Student: The target is mitochondrial oligoribonuclease from Lepeophtheirus salmonis: MSENRSNRDRIVWIDCEMTGLDLEVDVLMEVAVIITDKNLKPTKEGLNIVIHQPNSVLDAMTGFPKESHAKTGLTAACRMSKIDVKQAENDICNFIKMECGTTFGRPLLAGNSVGFDAKFLRKYMPSVTDILHYRIIDVSTIHECYNLWDREKLKFCPKKRKTHRALDDILESIEQMKVFKRIMFKQN

The starting minibinder is: MKKKKKELLEKLEFIALAIDYAWNKFERRARRAIETGSEEDAEAAKYYLKQFEEFAKQYEKLEKELEK

Folding the sequences together gives this model.
């Protein structure tokens, strides 16, 4: 009953940065959250949490993730962070509850390929996934629909980003969704 | 459903999500590398394509295991 209700007034945008793509061994390094209304306007400045991880975990990274997270400064930030995953989970839950209310419906999770992020959230921050609706808004799916059925419209999608940190990725996803919303529905 | 079958199905579900994620990251990074000449985006695209291929292989292996 309560699990089937969605909060139509709020959308919770999440992007995660991880040590790698293997759910069995990889861990969360950064989680960013922006909450928007149904018109894709943020309700508040987004939340960006760099999660402390042990040096042994961070030093185990190899290849591209090691190089990329070092270059963006994320690995160093994780070493210095005083926020562990449990505190991050609590902070994110509190942010969602404050911006989405506590009583009626669960907001939908949104992002690009966000079902993947949701698996990491379920494993490491189950309280966050518990307060979200089970349905998701996946911008990548909408992109693929345009790729199949109206590829010319993809030229309107934003092409430029500064970094590859979680908050910037969310902002890109929201801007992409704003374009899709505009071209899907003819508005004044 | 037997415990082994349930575990295989859960792994297949995750791997399907990982395949989608790796492909989308590959496509975005490859496009940006072509548009900007970015070596970082080119290295990212190479990485995500390899991840996509490895997850696809894992998917096929587990599908065969599920059929036993």
């Amino acid at each position: 009953m309560s699990e089937n209700r969605s909060n139509r007034d709020r959308i919770v945008w999440i992007d995660c940065e991880m040590t790698g793509l293997d759910l069995e061994v990889d861990v969360l390094m950064e989680v960013a959250v922006i909450i928007t209304d149904k018109n894709l306007k943020p309700t508040k400045e987004g939340l960006n949490i760099v999660i402390h991880q042990p040096n042994s975990v961070l030093d185990a990274m190899t290849g591209f993730p090691k190089e990329s997270h070092a270059k963006t400064g994320l690995t160093a930030a994780c070493r210095m962070s005083k926020i562990d995953v449990k505190q991050a989970e609590n902070d994110i839950c509190n942010f969602i509850k404050m911006e989405c209310g506590t009583t009626f419906g669960r907001p939908l999770l949104a992002g690009n390929s966000v079902g993947f992020d949701a698996k990491f959230l379920r494993k490491y921050m189950p309280s966050v996934t518990d307060i979200l609706h089970y349905r998701i808004i996946d911008v990548s799916t909408i992109h693929e629909c345009y790729n199949l059925w109206d590829r010319e419209k993809l030229k309107f999608c934003p092409k430029k980003r500064k970094t590859h940190r979680a908050l910037d990725d969310i902002l890109e996803s929201i801007e992409q969704m704003k374009v899709f919303k505009r071209i899907m529905f003819k508005q004044n | 459903m037997k415990k082994k079958k349930k575990e295989l199905l859960e792994k297949l579900e995750f791997i399907a999500l990982a395949i989608d994620y790796a492909w989308n990251k590959f496509e975005r990074r490859a496009r940006r590398a072509i548009e900007t000449g970015s070596e970082e985006d080119a290295e990212a695209a190479k990485y995500y394509l390899k991840q996509f291929e490895e997850f696809a292989k894992q998917y096929e292996k587990l599908e065969k295991e599920l059929e036993k």

Tutor: Every structure and binding outcome here comes from computation, not measurement.

Student: The first mutant is E40D. Binder E40, in helix 2, forms a salt bridge with target K71. What happens?

Tutor: It is predicted to be neutral. D40 keeps the bridge and lies against K71, so the shorter acid seems to reach well enough. The starting design remains the template, the best so far, on which mutations are made.

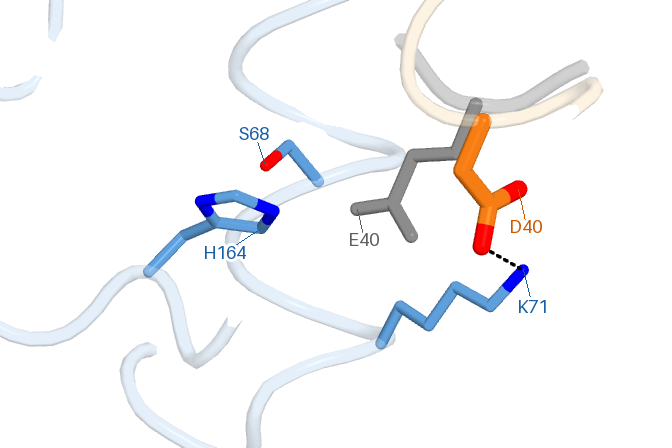
E40D near target S68, K71 and H164, with the old side chain gray, the new one orange and target residues blue. These views use one predicted model apiece and draw its polar contacts as dashes; the discussion ignores those that don't recur across predictions.

Student: What about A44R? This helix 2 alanine rests on target F64.

Tutor: That is expected to hurt, and it is dropped. R44 pairs with target E17 and touches T72, but the binder shifts. Despite fresh contacts elsewhere, binder E13 and F14 lose target K119 and F120, respectively. The arginine probably cannot fit without moving the binder.

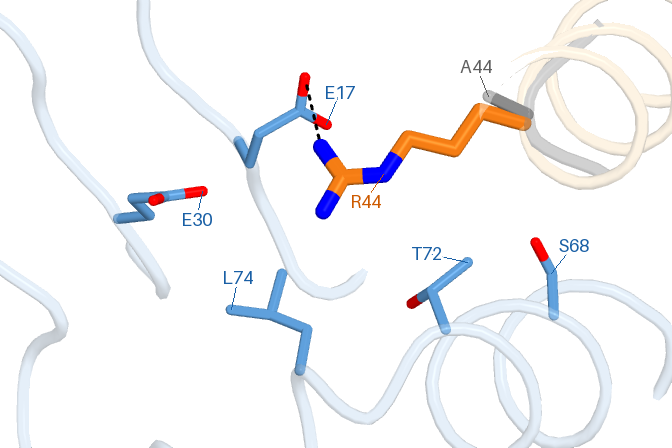
A44R with target E17, E30, S68, T72 and L74, the old binder laid onto the new pose.

Student: Y21M+N24D changes helix 1. Binder Y21 lies against target L21, S113 and F116, and N24 hydrogen-bonds to S113.

Tutor: The pair gives a predicted loss, so the template stays. M21 keeps target L21 and F116, but D24 only grazes S113. The binder moves, and its L17 and A18 come off target G115 and F116. Weaker anchoring at S113 may be responsible, though the mutations cannot be separated.

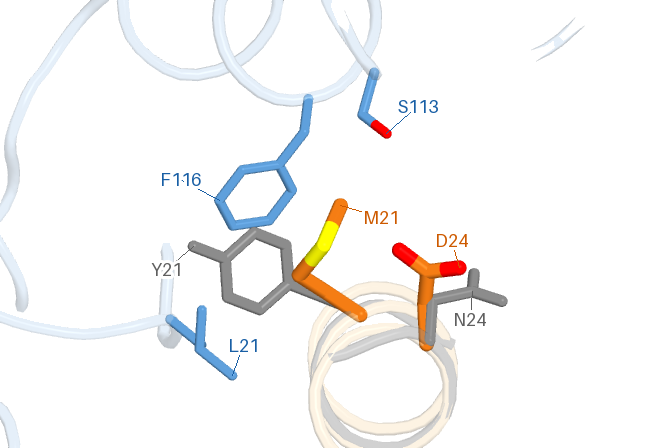
Y21M+N24D with target L21, S113 and F116, the old binder laid onto the new pose.

Student: And R29K+E43L? R29, in helix 1, rests on target H164 and hydrogen-bonds to it, while E43, in helix 2, just brushes target F64.

Tutor: The predicted effect is strongly negative, and neither is kept. Both new residues retain the old contacts, though binder R32 loses its bond to target H164 and F14 leaves target F120. That hardly explains so large a drop.

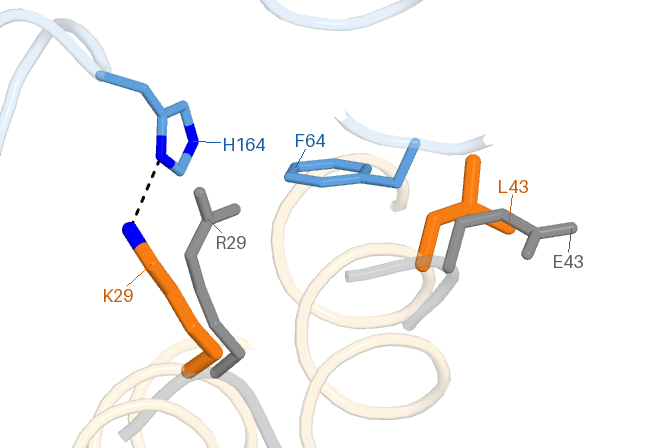
R29K+E43L with target F64 and H164.

Student: How does L17D fare? This helix 1 leucine sits against target G115 and K119.

Tutor: It is predicted to be severely damaging and is discarded. No reliable binding arrangement emerges. Even with a lysine nearby, replacing nonpolar packing with a partly buried charge is probably costly.

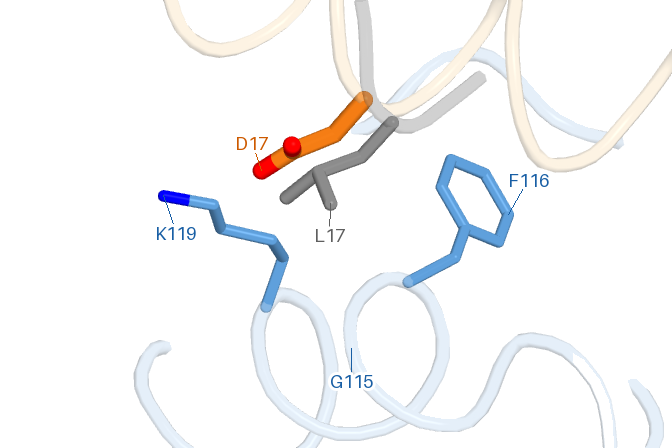
L17D with target G115, F116 and K119.

Student: Next door is A18V, where the binder's alanine touches target F116.

Tutor: This is a large predicted loss, so alanine stays. The model cannot place the binder with confidence. Valine's branch may crowd F116, and it also suits a helix less well.

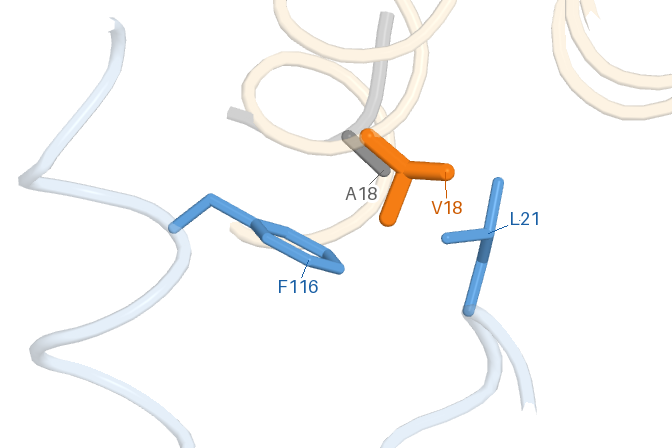
A18V with target L21 and F116.

Student: What does Q51F do? Q51, in helix 2, leans on target L21.

Tutor: It is expected to hurt badly and is left out. There is no trustworthy complex to inspect, but a rigid ring may not fit where a flexible side chain does, even beside a leucine.

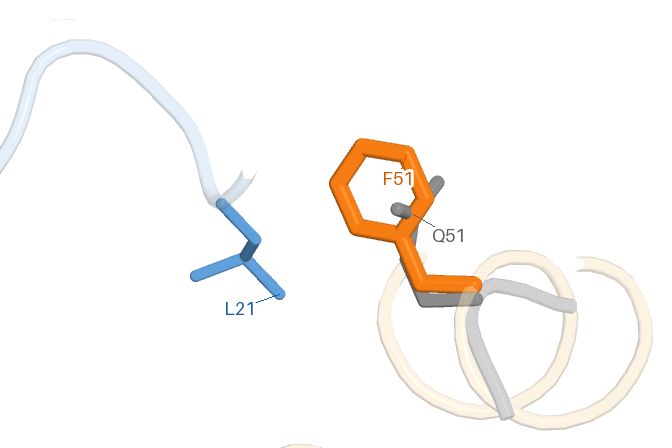
Q51F with target L21.

Student: D41R+F55Y alters helix 2. D41 scarcely reaches target H164, and F55 presses on target L21.

Tutor: Together they are predicted to be highly deleterious, leaving the template unchanged. The binder's placement becomes uncertain. Arginine near the target's basic loop at K160 and R161 could be at fault, as could a hydroxyl added to a nonpolar contact.

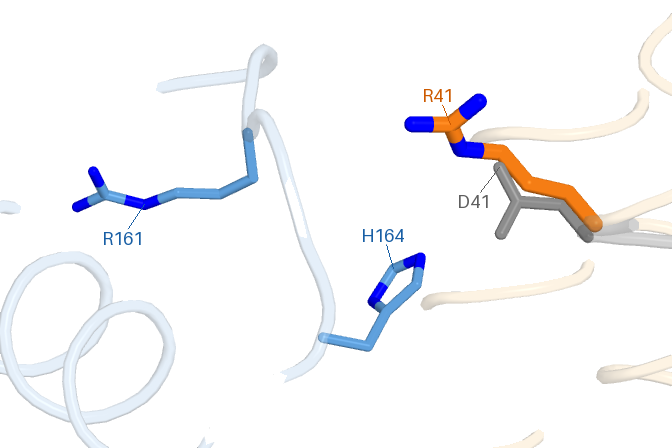
D41R with target R161 and H164, the mutant laid onto the earlier design's pose.

Student: What of A18L+R32E, in helix 1? A18 meets target F116, and R32 hydrogen-bonds to target H164.

Tutor: The predicted loss is large, with no dependable docking, and both are dropped. Crowding at position 18 would agree with A18V, but the charge reversal at 32 may also contribute.

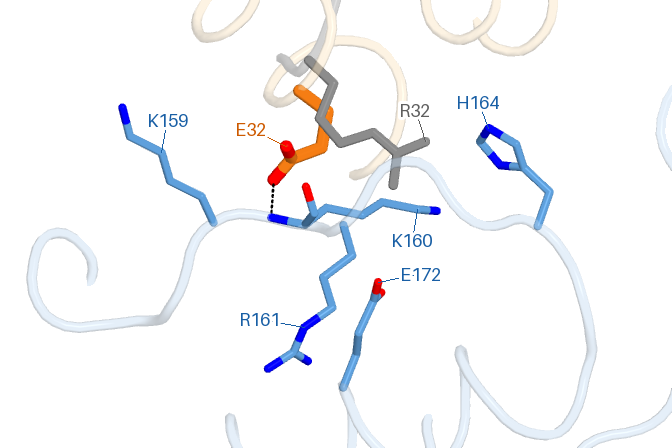
R32E with target K159, K160, R161, H164 and E172.

Student: A44G removes the methyl group that rests on target F64. How does that go?

Tutor: It is predicted to be beneficial, and this mutant becomes the template. G44 hardly touches F64, but binder R29 now reaches that ring, and R32 hydrogen-bonds to the backbone of target R161. Glycine usually destabilizes helices, yet here the extra room may let the partners settle closer.

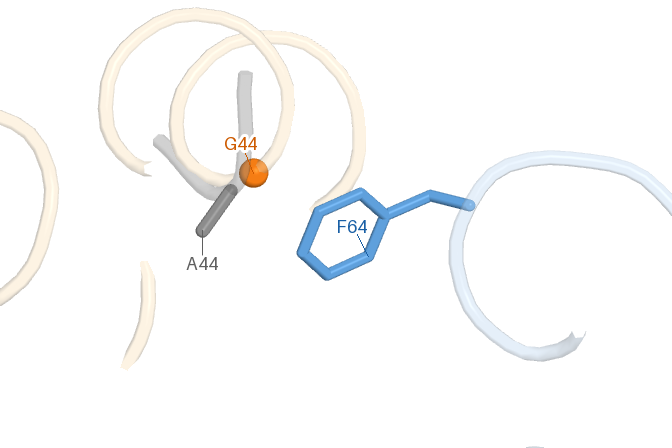
A44G with target F64.

Student: Then R29Y+E40F? R29 touches target F64 and H164, hydrogen-bonding to the latter. E40 lies against target K71 in a salt bridge.

Tutor: The result is a predicted gain, and both join the template. Y29 preserves the arginine's contacts. F40 gives up the bridge but spreads over target F64, E67, S68, K71 and H164, and binder Y48 also reaches F64. Aromatic packing around F64 and H164 plausibly outweighs the lost charge pair, although neither mutation can be credited alone.

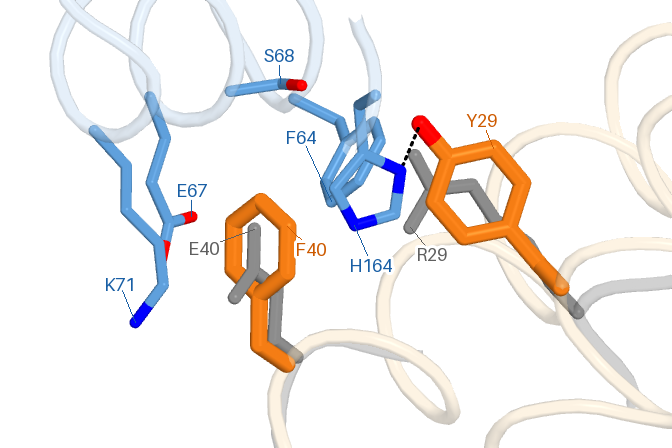
R29Y+E40F with target F64, E67, S68, K71 and H164.

Student: What about Y47W? This helix 2 tyrosine covers target F64 and P65.

Tutor: Tryptophan is expected to help and is carried forward. W47 keeps both contacts and extends to target L21 and G63, probably because its broader ring spans the two patches. Binder E43 leaves F64, and binder R31 no longer sits near the like-charged target K160.

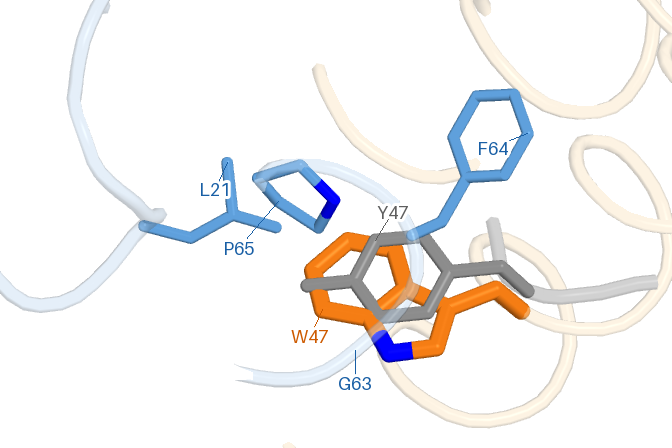
Y47W with target L21, G63, F64 and P65.

Student: Consider Y21H+I34A, in helix 1. Y21 contacts target L21, S113 and F116, while I34 has no lasting contact with the target.

Tutor: These are predicted to be tolerated, without displacing the template. H21 retains only F116, and A34 likewise makes no lasting contact. A smaller ring on F116 seems sufficient in this combination.

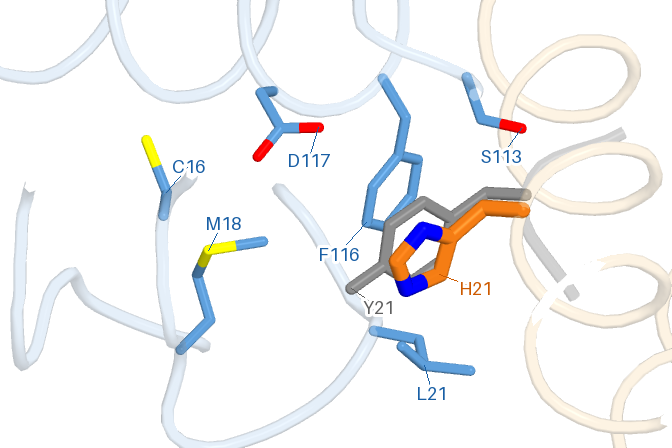
Y21H with target C16, M18, L21, S113, F116 and D117.

Student: And Y21H+D41Y? The template has Y21 on those same target residues and D41 at the fringe of target H164.

Tutor: Here the predicted effect is negative, so neither is adopted. H21 again holds only F116. Y41 lies on target H164 and hydrogen-bonds to it and to the K162 backbone. The previous mutant points suspicion at D41Y, though I34A also differs, and the added contacts do not explain the loss.

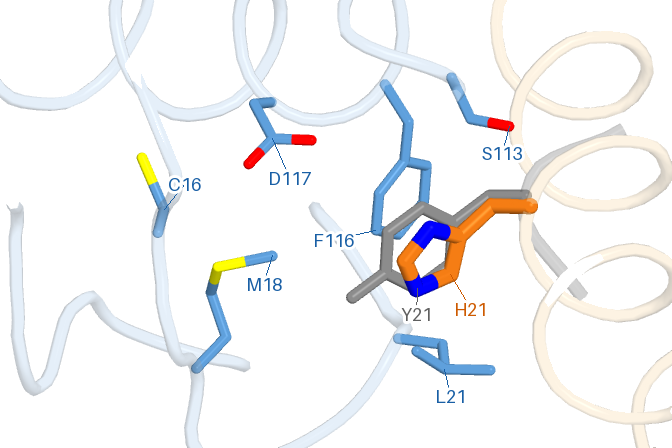
Y21H with target C16, M18, L21, S113, F116 and D117.

Student: How about Q51K, at the binder glutamine that leans on target L21?

Tutor: It is predicted to be neutral, so Q51 stays. K51 still touches L21. Lysine is slender and flexible like glutamine, which may be why it fits where phenylalanine apparently does not.

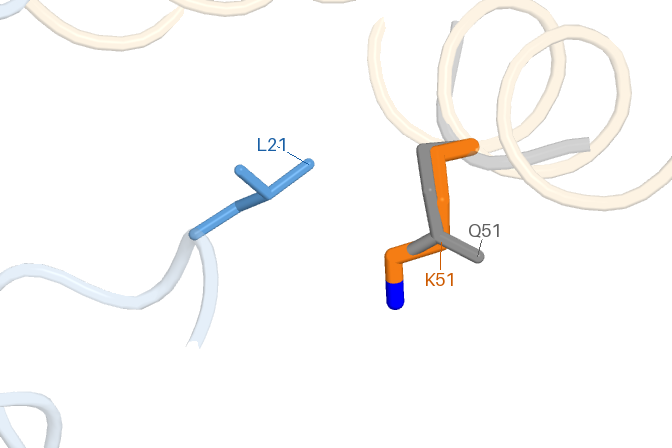
Q51K with target L21.

Student: F14I replaces a helix 1 ring that touches target L23, F116, K119 and F120.

Tutor: The swap is predicted to be tolerated, and the template keeps F14. I14 holds L23 and K119 but loses both phenylalanines, suggesting that a smaller hydrophobic group can serve here.

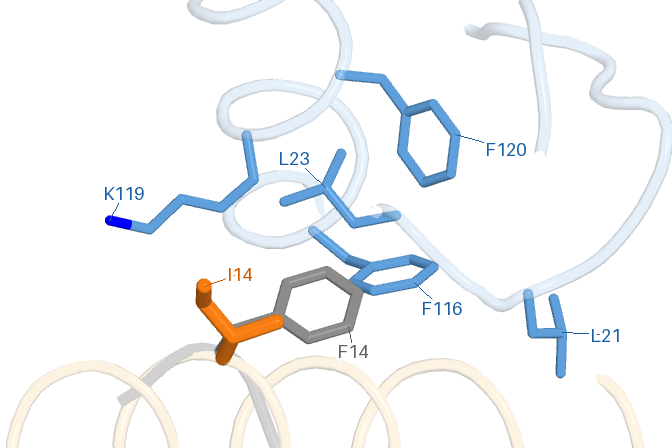
F14I with target L21, L23, F116, K119 and F120.

Student: What happens with G44D, where the binder's glycine only skims target F64?

Tutor: It is predicted to be very damaging and is rejected. D44 touches F64 and hydrogen-bonds to target H164, and binder R32 reaches target K162. However, binder Y29 and Y48 lose F64, and W47 loses target G63. As with arginine, a side chain here seems to obstruct its neighbors' packing.

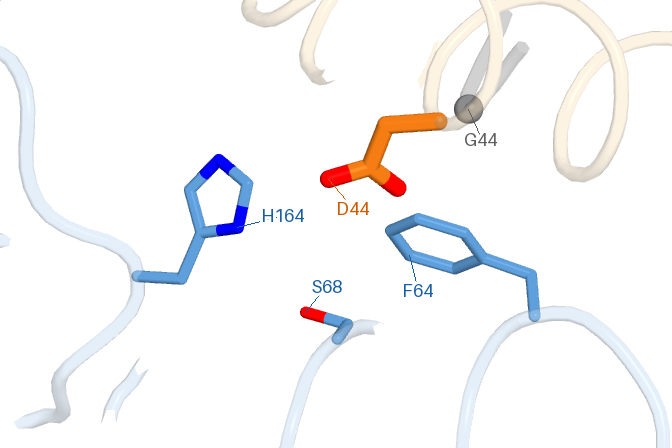
G44D with target F64, S68 and H164.

Student: And D41E? Binder D41 makes only glancing contact with target H164.

Tutor: The predicted effect is negligible, so the template stands. E41 hydrogen-bonds to H164, and binder E43 regains target F64. A bond at an exposed edge may do little more than replace one to water.

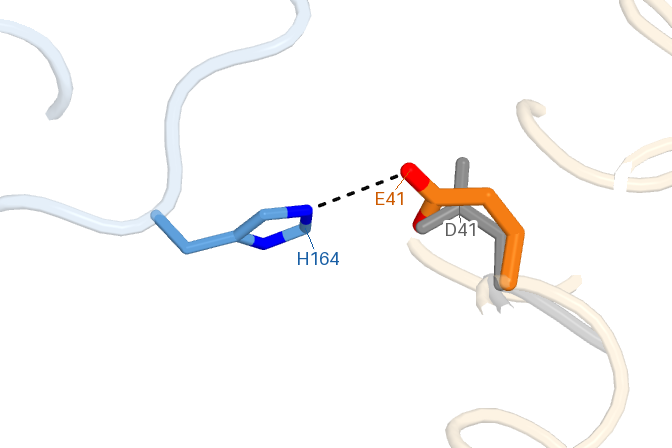
D41E with target H164.

Student: Which design is best overall?

Tutor: The one carrying R29Y+E40F+A44G+Y47W, a large predicted gain over the start, with a confidently modelled interface: MKKKKKELLEKLEFIALAIDYAWNKFERYARRAIETGSEFDAEGAKWYLKQFEEFAKQYEKLEKELEK

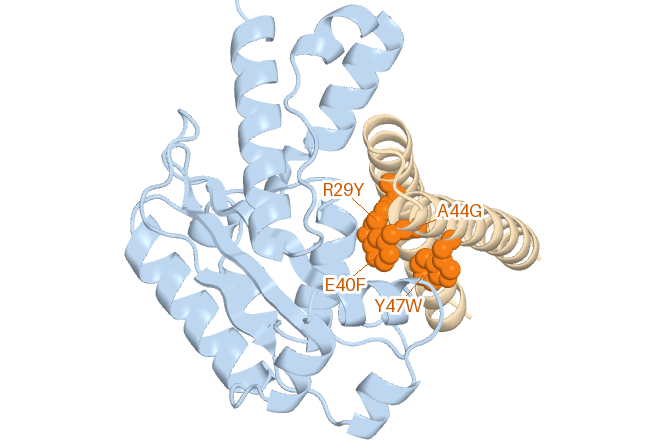
The whole final complex, target pale blue and binder pale orange, with side chains that differ from the start as orange spheres.

Student: So what does this target want from a binder?

Tutor: The predictions favor aromatic side chains around target F64: binder Y29 and F40, which also meet target H164, and W47 and Y48, which also meet target L21. Among them, position 44 does best as glycine.

Along helix 1, they favor a hydrophobic residue at 14, leucine at 17, alanine at 18 and a ring at 21, covering the target surface around F116 and K119. Target L21 also takes binder F55 and a flexible side chain at 51. Polar contacts complete the model: binder E13 with target K119, D20 with S113, N24 with S140, K25 and R28 with the acidic D169 and E172 patch, and R32 with R161 and H164. Most of these are not examined individually.

The predictions disfavor aspartate at 17, bulk at 18 or 44, and phenylalanine at 51. Position 41 accepts either acid, while mutants with arginine or tyrosine there fare worse, though each carries another mutation. An added hydrogen bond or salt bridge brings no expected benefit when it disturbs the surrounding packing.